Interviewer: The target is a Rap1a immunity protein domain-containing protein from Gammaproteobacteria.

Target sequence: MTRITSTLLFALLSTSAYAITEAQFESVRALGKLNGTALNCKYIDETRRMKRSLVSTVPKLRVIGEAFDQSTNDAFLEIISNRQPCPSESTLSQQVDHAIQALSTKFAETPTTLLPKP

Starting binder: MNKKEKIIEEFKKKAKWFIEQFLDDFEFMKPFIYGDEDEDEDEAEYYLIIYMEKKLDRFKRKLFLILKKLLEEEE

Computed backbone of the complex, before any changes:
Amino acid sequence: MTRITSTLLFALLSTSAYAITEAQFESVRALGKLNGTALNCKYIDETRRMKRSLVSTVPKLRVIGEAFDQSTNDAFLEIISNRQPCPSESTLSQQVDHAIQALSTKFAETPTTLLPKP
Amino acid sequence: MNKKEKIIEEFKKKAKWFIEQFLDDFEFMKPFIYGDEDEDEDEAEYYLIIYMEKKLDRFKRKLFLILKKLLEEEE
Repeated sequence: MTRITSTLLFALLSTSAYAITEAQFESVRALGKLNGTALNCKYIDETRRMKRSLVSTVPKLRVIGEAFDQSTNDAFLEIISNRQPCPSESTLSQQVDHAIQALSTKFAETPTTLLPKP
Repeated sequence: MNKKEKIIEEFKKKAKWFIEQFLDDFEFMKPFIYGDEDEDEDEAEYYLIIYMEKKLDRFKRKLFLILKKLLEEEE
């Protein structure tokens, strides 16, 4: 008799084995916010340290670099618009340490890139 | 030095710092800019152009806001 062949039509989302989670993007954006502070305050060692940590920690995807750059720019513009004072470099360095640790944790917890494609 | 000269000198110092940071990203963010070795050469060029357009727009916005804030301090 008849087969039920319906409906294979909704295989939409089979896919994001390489998807970056919102928690992972949030950790990238948090680092970018601190980078906006470092940029405004001219803390070059901190901004370079954050960039190196990003490169060593996350998948090398342009969308991640963009999230970092956009967050950096948005934070800088907000700081300047509101005339926010600079923290000391040692205070920012502590915040950067914590953000780097959070970044490492988030990208280790969700190995959505665990499979090389066949 | 008059007010205009002071504003321009301070703007030049900030612009120099931002130009240095603009260039620094080509050294410290390389993997996010250059793509991987397997990309087609035309595709890599396309994404570099998009990256540069965004960087230049962000550079312009930061400098404009800095100048605006320096002018506000003159009032």

Designer: Every structure and effect here is predicted, and none is measured.

Interviewer: Binder Lys54 grazes target Glu66, while binder Lys62 contacts target Leu39, Asn73 and Phe76. Are Lys54→Arg and Lys62→Gln together harmful or helpful?

Designer: Harmful, by prediction. Arg54 forms a salt bridge with target Glu66, but Gln62 loses target Leu39, which may need lysine's flexible hydrocarbon stem.

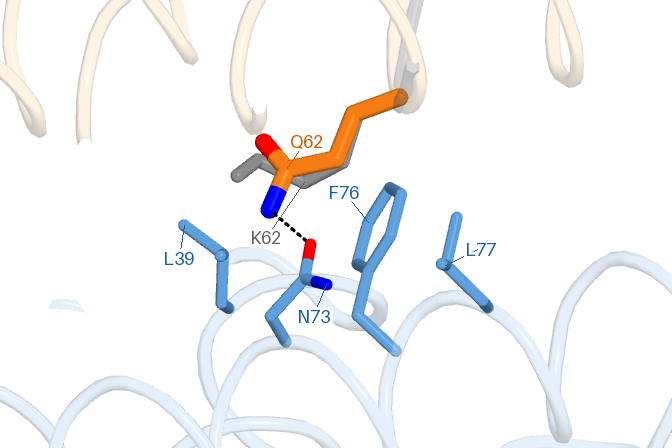
Lys62→Gln (old side chain gray, new orange) beside target Leu39, Asn73 and Phe76 (blue). Each close-up shows one of several predicted models, with close polar atoms joined by dashes; the discussion ignores those that don't recur across predictions.

Interviewer: Binder Met29 contacts target Lys51, Leu54 and Phe68, and binder Pro31 meets target Val55 and Lys60. Is the variant with Met29→Trp, Pro31→Leu, Lys54→His and Leu65→Tyr tighter or looser than the parent sequence?

Designer: Much looser, as modelled. Trp29 finds no stable contact, Leu31 loses target Lys60, and Tyr65 loses target Ile80. Tryptophan may be too bulky for methionine's niche.

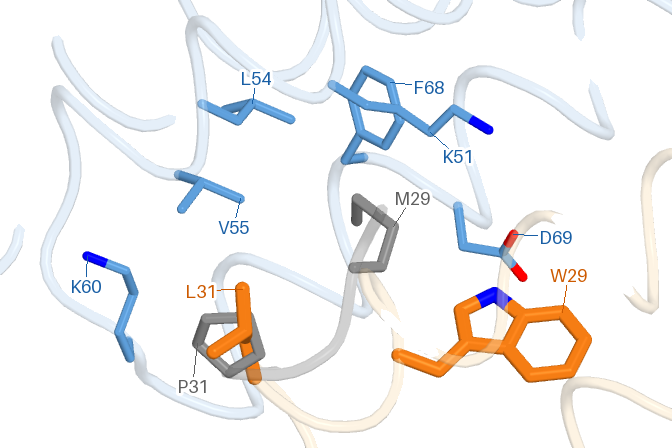
Met29→Trp and Pro31→Leu beside target Leu54, Val55 and Phe68.

Interviewer: Binder Phe32 nestles among target Leu54, Val55, Val58, Lys60, Leu61, Ile64 and Gly65. Does Phe32→Ile, with Asp24→Glu, Pro31→Thr and Lys62→Arg, leave affinity intact?

Designer: No, predicted affinity drops sharply. Ile32 reaches only target Leu54 and Val55, and Thr31 hardly engages. Branching near the backbone may suit this pocket poorly.

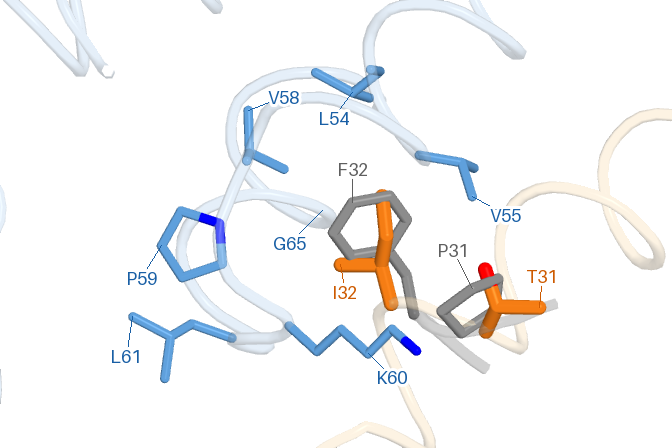
Phe32→Ile and Pro31→Thr beside target Leu54, Val55 and Lys60.

Interviewer: I need at least the parent sequence's affinity. Does Phe32→Asn in that pocket, with Gln21→Glu, Lys55→Glu and Ile66→Ala, clear that bar?

Designer: No, it is predicted to fall far short. No reliable binding arrangement emerges, so contacts cannot explain it, though burying polar asparagine is probably costly.

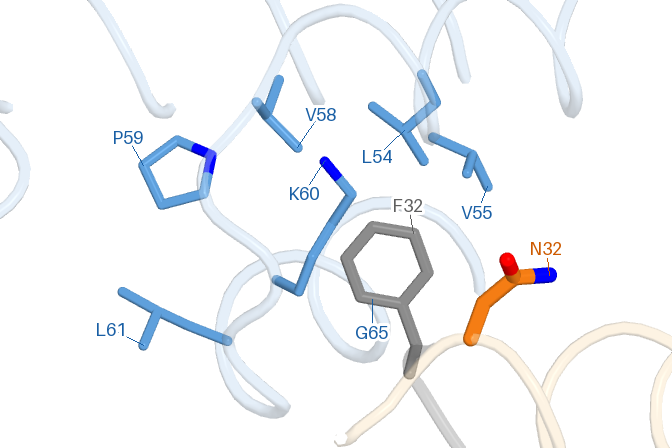
Phe32→Asn overlaid on the earlier pose, beside target Leu54, Val55 and Val58.

Interviewer: Binder Gln21 touches target Leu39, and binder Ile66 touches target Phe76. Do Gln21→Glu, Ile33→Ser, Lys54→Ile and Ile66→Gln help or harm?

Designer: They harm the modelled complex. Glu21 pairs with target Lys51, but Gln66 only skims target Phe76, and binder Trp17 and Phe18 lose contacts. Lost packing may outweigh the new salt bridge.

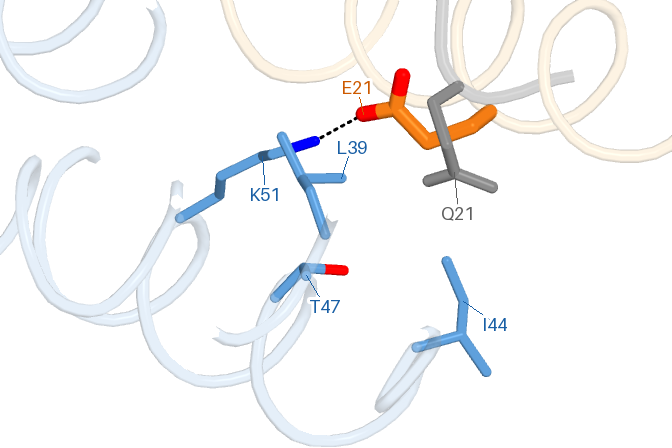
Gln21→Glu beside target Leu39 and Lys51.

Interviewer: Binder Glu72 and Glu73 form salt bridges with target Arg83. Do Tyr47→Phe, Lys69→Arg, Glu72→Asp and Glu73→Leu tighten or loosen binding?

Designer: Neither; predicted affinity is about level. Both bridges disappear, suggesting that these charges at the helix end contribute little.

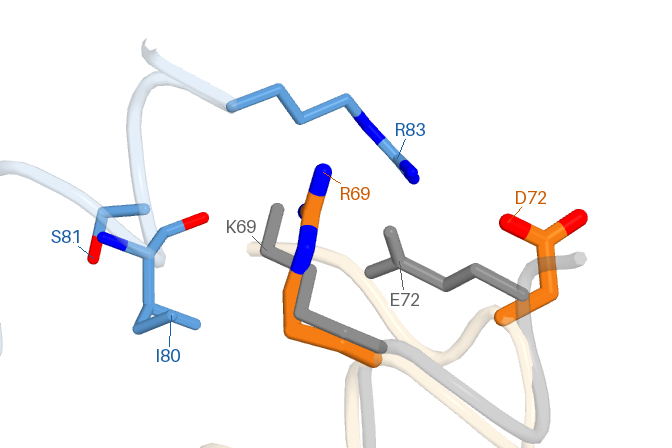
Lys69→Arg and Glu72→Asp beside target Ile80 and Arg83.

Interviewer: Binder Tyr47 rests against target Arg62, and binder Ile66 against target Phe76. Does affinity survive Tyr47→Asp and Ile66→Val?

Designer: Yes, computed affinity is essentially intact. Both replacements keep their partners, so smaller side chains apparently suffice. The starting binder remains the parent sequence.

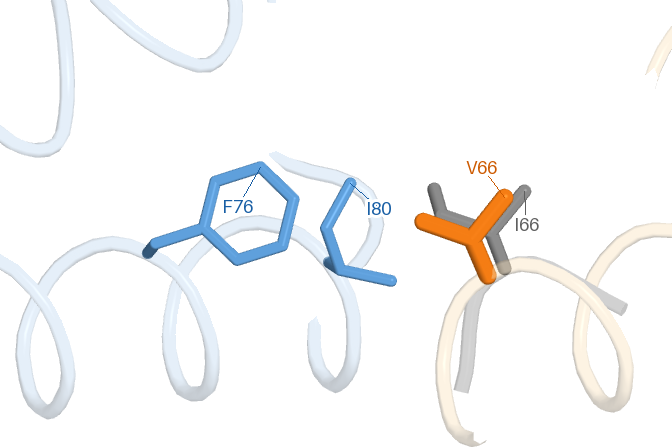
Ile66→Val beside target Phe76 and Ile80.

Interviewer: Binder Arg61 grazes target Leu77, while binder Leu65 and Lys69 lean on target Ile80. Does a variant with Arg61→Gln, Leu65→Ala, Ile66→Val and Lys69→Ser match the parent sequence?

Designer: It surpasses it in prediction and becomes the parent sequence. Gln61 hydrogen-bonds to target Asn73 and lies against target Leu77, while Ser69 removes a positive charge near target Arg83. Either could offset the reduced packing at target Ile80, though neither is isolated.

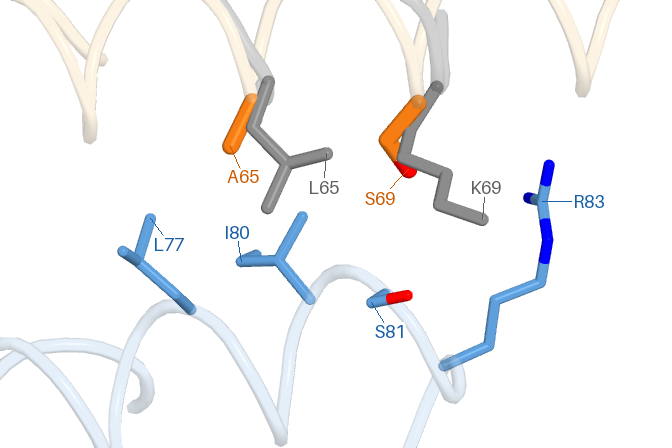
Lys69→Ser and Leu65→Ala beside target Leu77, Ile80 and Arg83.

Interviewer: Binder Phe32 fills its pocket, while binder Gln61 and Lys62 hydrogen-bond to target Asn73. Are Pro31→Arg, Phe32→Asp, Gln61→Leu and Lys62→Phe helpful or harmful?

Designer: Very harmful, by prediction. The binder shifts, both hydrogen bonds vanish, and Asp32 retains only target Val55. The largely nonpolar pocket probably disfavors a charge.

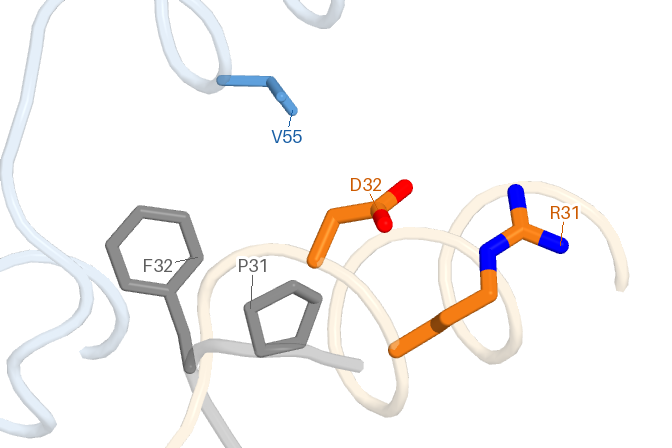
Phe32→Asp and Pro31→Arg near target Val55, with the old binder overlaid on the new pose.

Interviewer: Binder Asp25 pairs with target Lys51, and binder Arg58 with target Glu66 and Asp69. Is binding tighter or looser with Asp25→Ser and Arg58→Phe?

Designer: Looser, as computed. Phe58 still lies against the target helix, but all three salt bridges go, and their combined loss may be the cost.

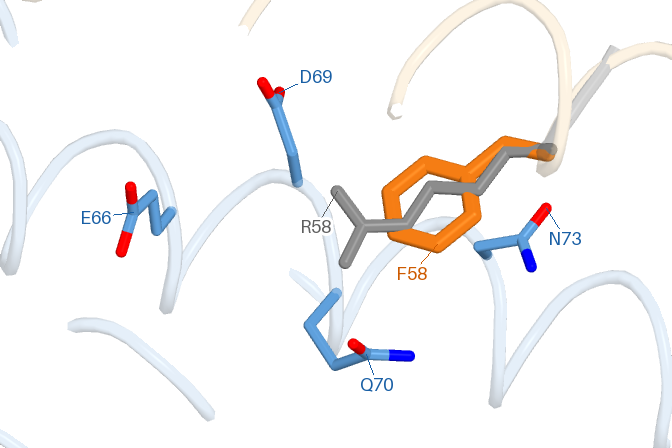
Arg58→Phe beside target Glu66, Asp69, Gln70 and Asn73.

Interviewer: Binder Asp24 pairs with target Arg48 and Lys51. Do Asp24→Asn, Glu37→Lys, Arg58→Gly and Glu72→Ile preserve affinity?

Designer: No, predicted affinity falls steeply. Asn24 has no lasting partner and Gly58 merely brushes target Asn73. Both binder helices lose salt bridges, and glycine may also destabilize its helix.

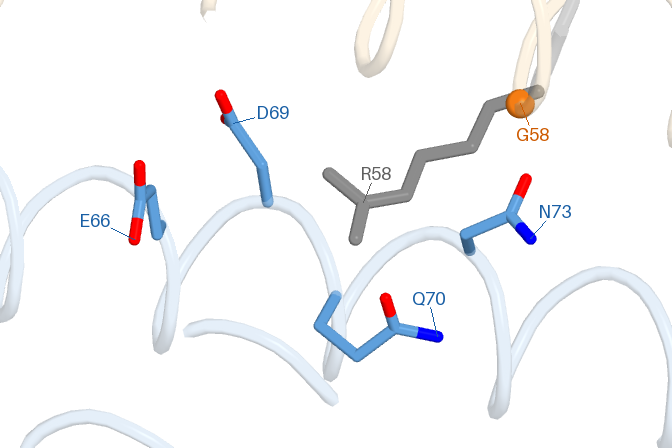
Arg58→Gly beside target Glu66, Asp69 and Asn73.

Interviewer: Binder Phe32 sits by target Leu54 and Val55, and binder Lys54 now pairs with target Glu66. Does the variant with Phe32→Leu and Lys54→Arg at least equal the parent sequence?

Designer: Yes, it is predicted to exceed it, and both substitutions carry forward. Leu32 keeps most pocket contacts, while Arg54 adds packing to its salt bridge with target Glu66. That may help, but Arg54 also appears in an earlier losing variant, so credit is uncertain.

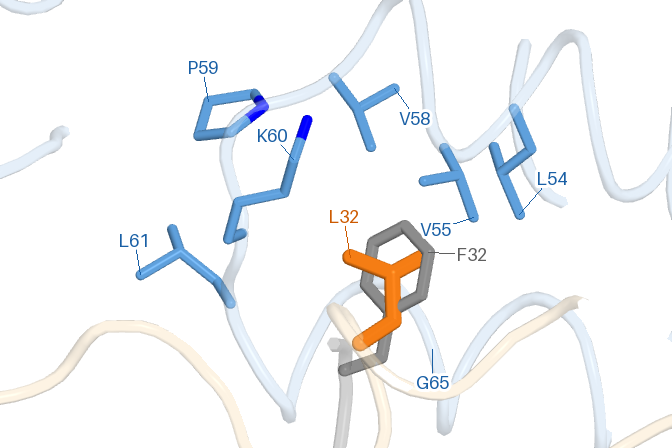
Phe32→Leu beside target Leu54, Val55, Val58 and Lys60.

Interviewer: Binder Glu20 has no stable partner, and binder Asp24 pairs with target Arg48. Do Glu20→Phe and Asp24→Glu harm or help?

Designer: Neither; the prediction is roughly neutral, so the parent sequence stays. Glu24 keeps the bridge, suggesting either acid serves, and Phe20 reaches target Ile44 without evident benefit.

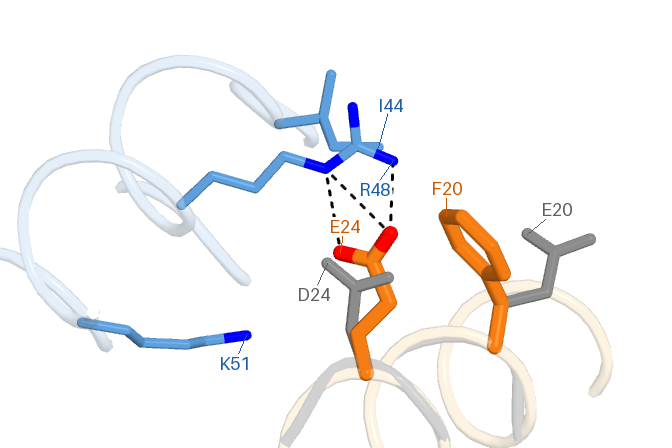
Asp24→Glu and Glu20→Phe beside target Ile44 and Arg48.

Interviewer: Binder Phe18 touches target Leu39 and Phe76, and binder Arg58 still bridges two target acids. Do Phe18→Leu, Leu32→Met, Ala44→Asp and Arg58→Met give tighter or looser binding?

Designer: Neither, as modelled, and they are not kept. Leu18 holds both contacts and Met32 stays in the pocket. Met58 keeps arginine's packing without its bridges, so that charge seems dispensable in this combination.

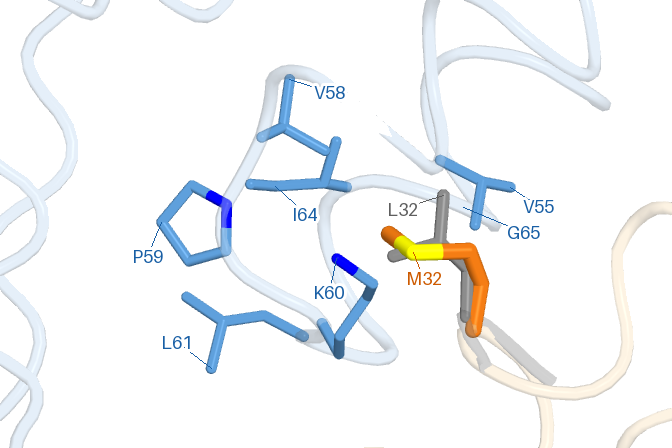
Leu32→Met beside target Val58, Lys60, Ile64 and Gly65.

Interviewer: Binder Glu39, Arg54 and Lys55 pair with target Arg62, Glu66 and Asp69, respectively. Is affinity intact after Glu37→Arg, Glu39→Phe, Arg54→Leu and Lys55→Arg?

Designer: No, expected affinity drops. Arg55 reaches both target acids, but apparently cannot make up for the bridges lost at binder positions 39 and 54.

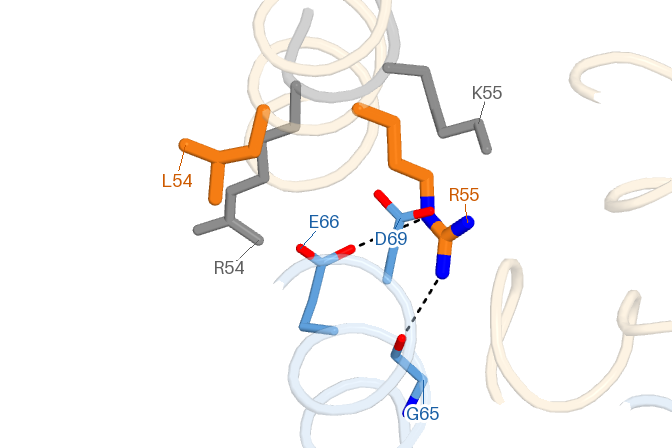
Lys55→Arg and Arg54→Leu beside target Gly65, Glu66 and Asp69.

Interviewer: Binder Lys14 skims target Lys42, and binder Pro31 contacts target Val55 and Lys60. Does a variant with Lys14→Glu and Pro31→Thr measure up to the parent sequence?

Designer: No, it falls short in prediction. Glu14 pairs with target Lys42, but Thr31 loses target Val55, the binder shifts, and its Phe18 loses its packing. Proline may help seat the binder.

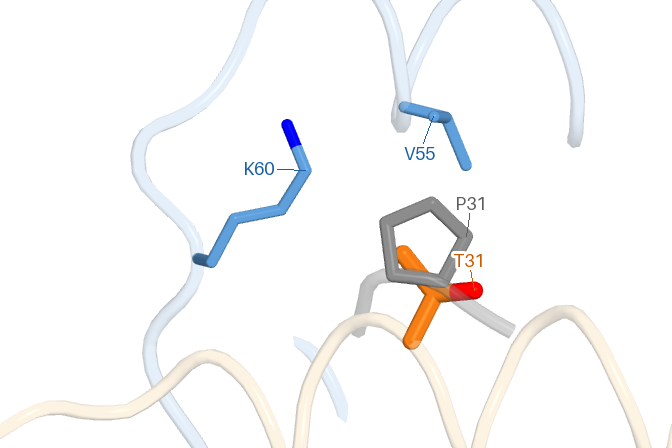
Pro31→Thr beside target Val55 and Lys60.

Interviewer: Binder Arg58 engages target Glu66 and Asp69, and binder Lys62 touches target Leu39, Asn73 and Phe76. Are Ile33→Tyr, Asp36→Phe, Arg58→Phe and Lys62→Val harmful or helpful?

Designer: Strongly harmful, as computed. Tyr33 gains contacts, but Phe58 leaves the acids, Val62 keeps only target Phe76, and binder Gln61 loses its hydrogen bond. Losing the bonds to target Asn73 plausibly contributes.

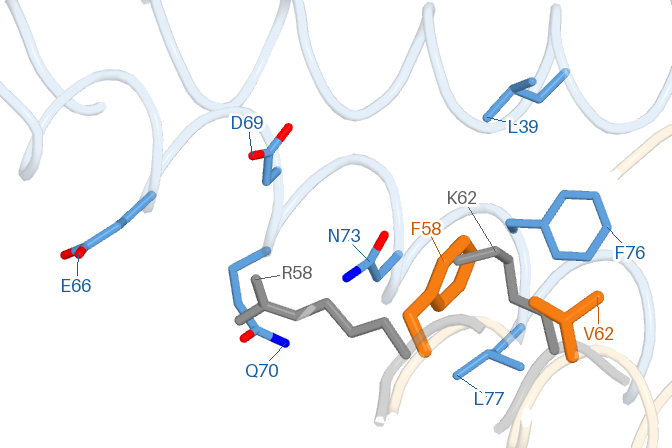
Arg58→Phe and Lys62→Val beside target Leu39, Asp69, Asn73 and Phe76.

Interviewer: Binder Asp24 pairs with target Arg48, while binder Glu37 has no regular partner. Do Asp24→Pro and Glu37→Phe tighten or loosen binding?

Designer: They loosen predicted binding greatly. The bridge goes, the binder moves, and its Phe28 leaves target Arg48 and Arg52. Proline probably distorts the helix here.

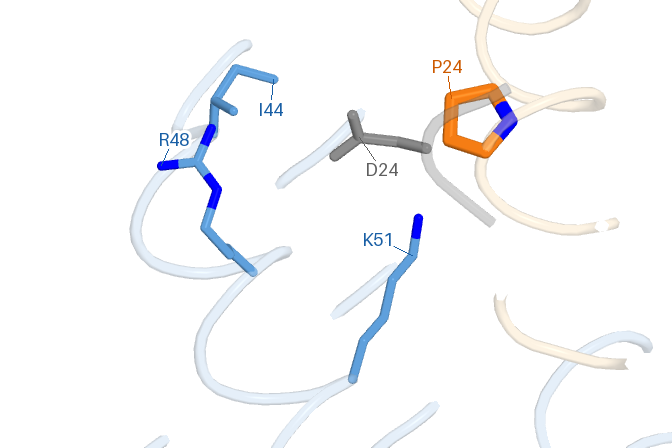
Asp24→Pro beside target Ile44, Arg48 and Lys51.

Interviewer: Which design comes out best overall?

Designer: The predicted best carries Phe32→Leu, Lys54→Arg, Arg61→Gln, Leu65→Ala, Ile66→Val and Lys69→Ser.

Final binder: MNKKEKIIEEFKKKAKWFIEQFLDDFEFMKPLIYGDEDEDEDEAEYYLIIYMERKLDRFKQKLFAVLKSLLEEEE

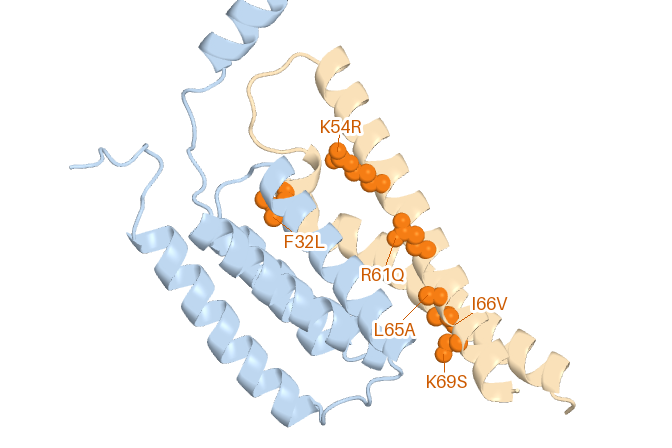
The final complex, with the target pale blue, the binder pale orange and substituted side chains as orange spheres.

Interviewer: What does this target want from a binder?

Designer: Substitutions come in groups, so individual roles are inferred. On the binder's first helix, the predictions favor nonpolar side chains: Trp17 and Phe18 around target Leu39, then Phe28, Met29, Pro31 and Leu32 against the target's Arg48 to Phe68 stretch. Between these groups, acids at binder positions 24 and 25 meet target Arg48 and Lys51.

On the second helix, they favor long basic side chains at 54, 55 and 58 facing target Glu66 and Asp69, although methionine appears tolerable at 58. Binder Gln61 and Lys62 supply hydrogen bonds to target Asn73, and small residues suffice at 65, 66 and 69.

They disfavor variants with isoleucine, asparagine or aspartate at binder position 32, tryptophan at 29, proline at 24, glycine or phenylalanine at 58, or a replacement for Pro31 or Lys62. An added salt bridge seldom seems to repay lost central packing.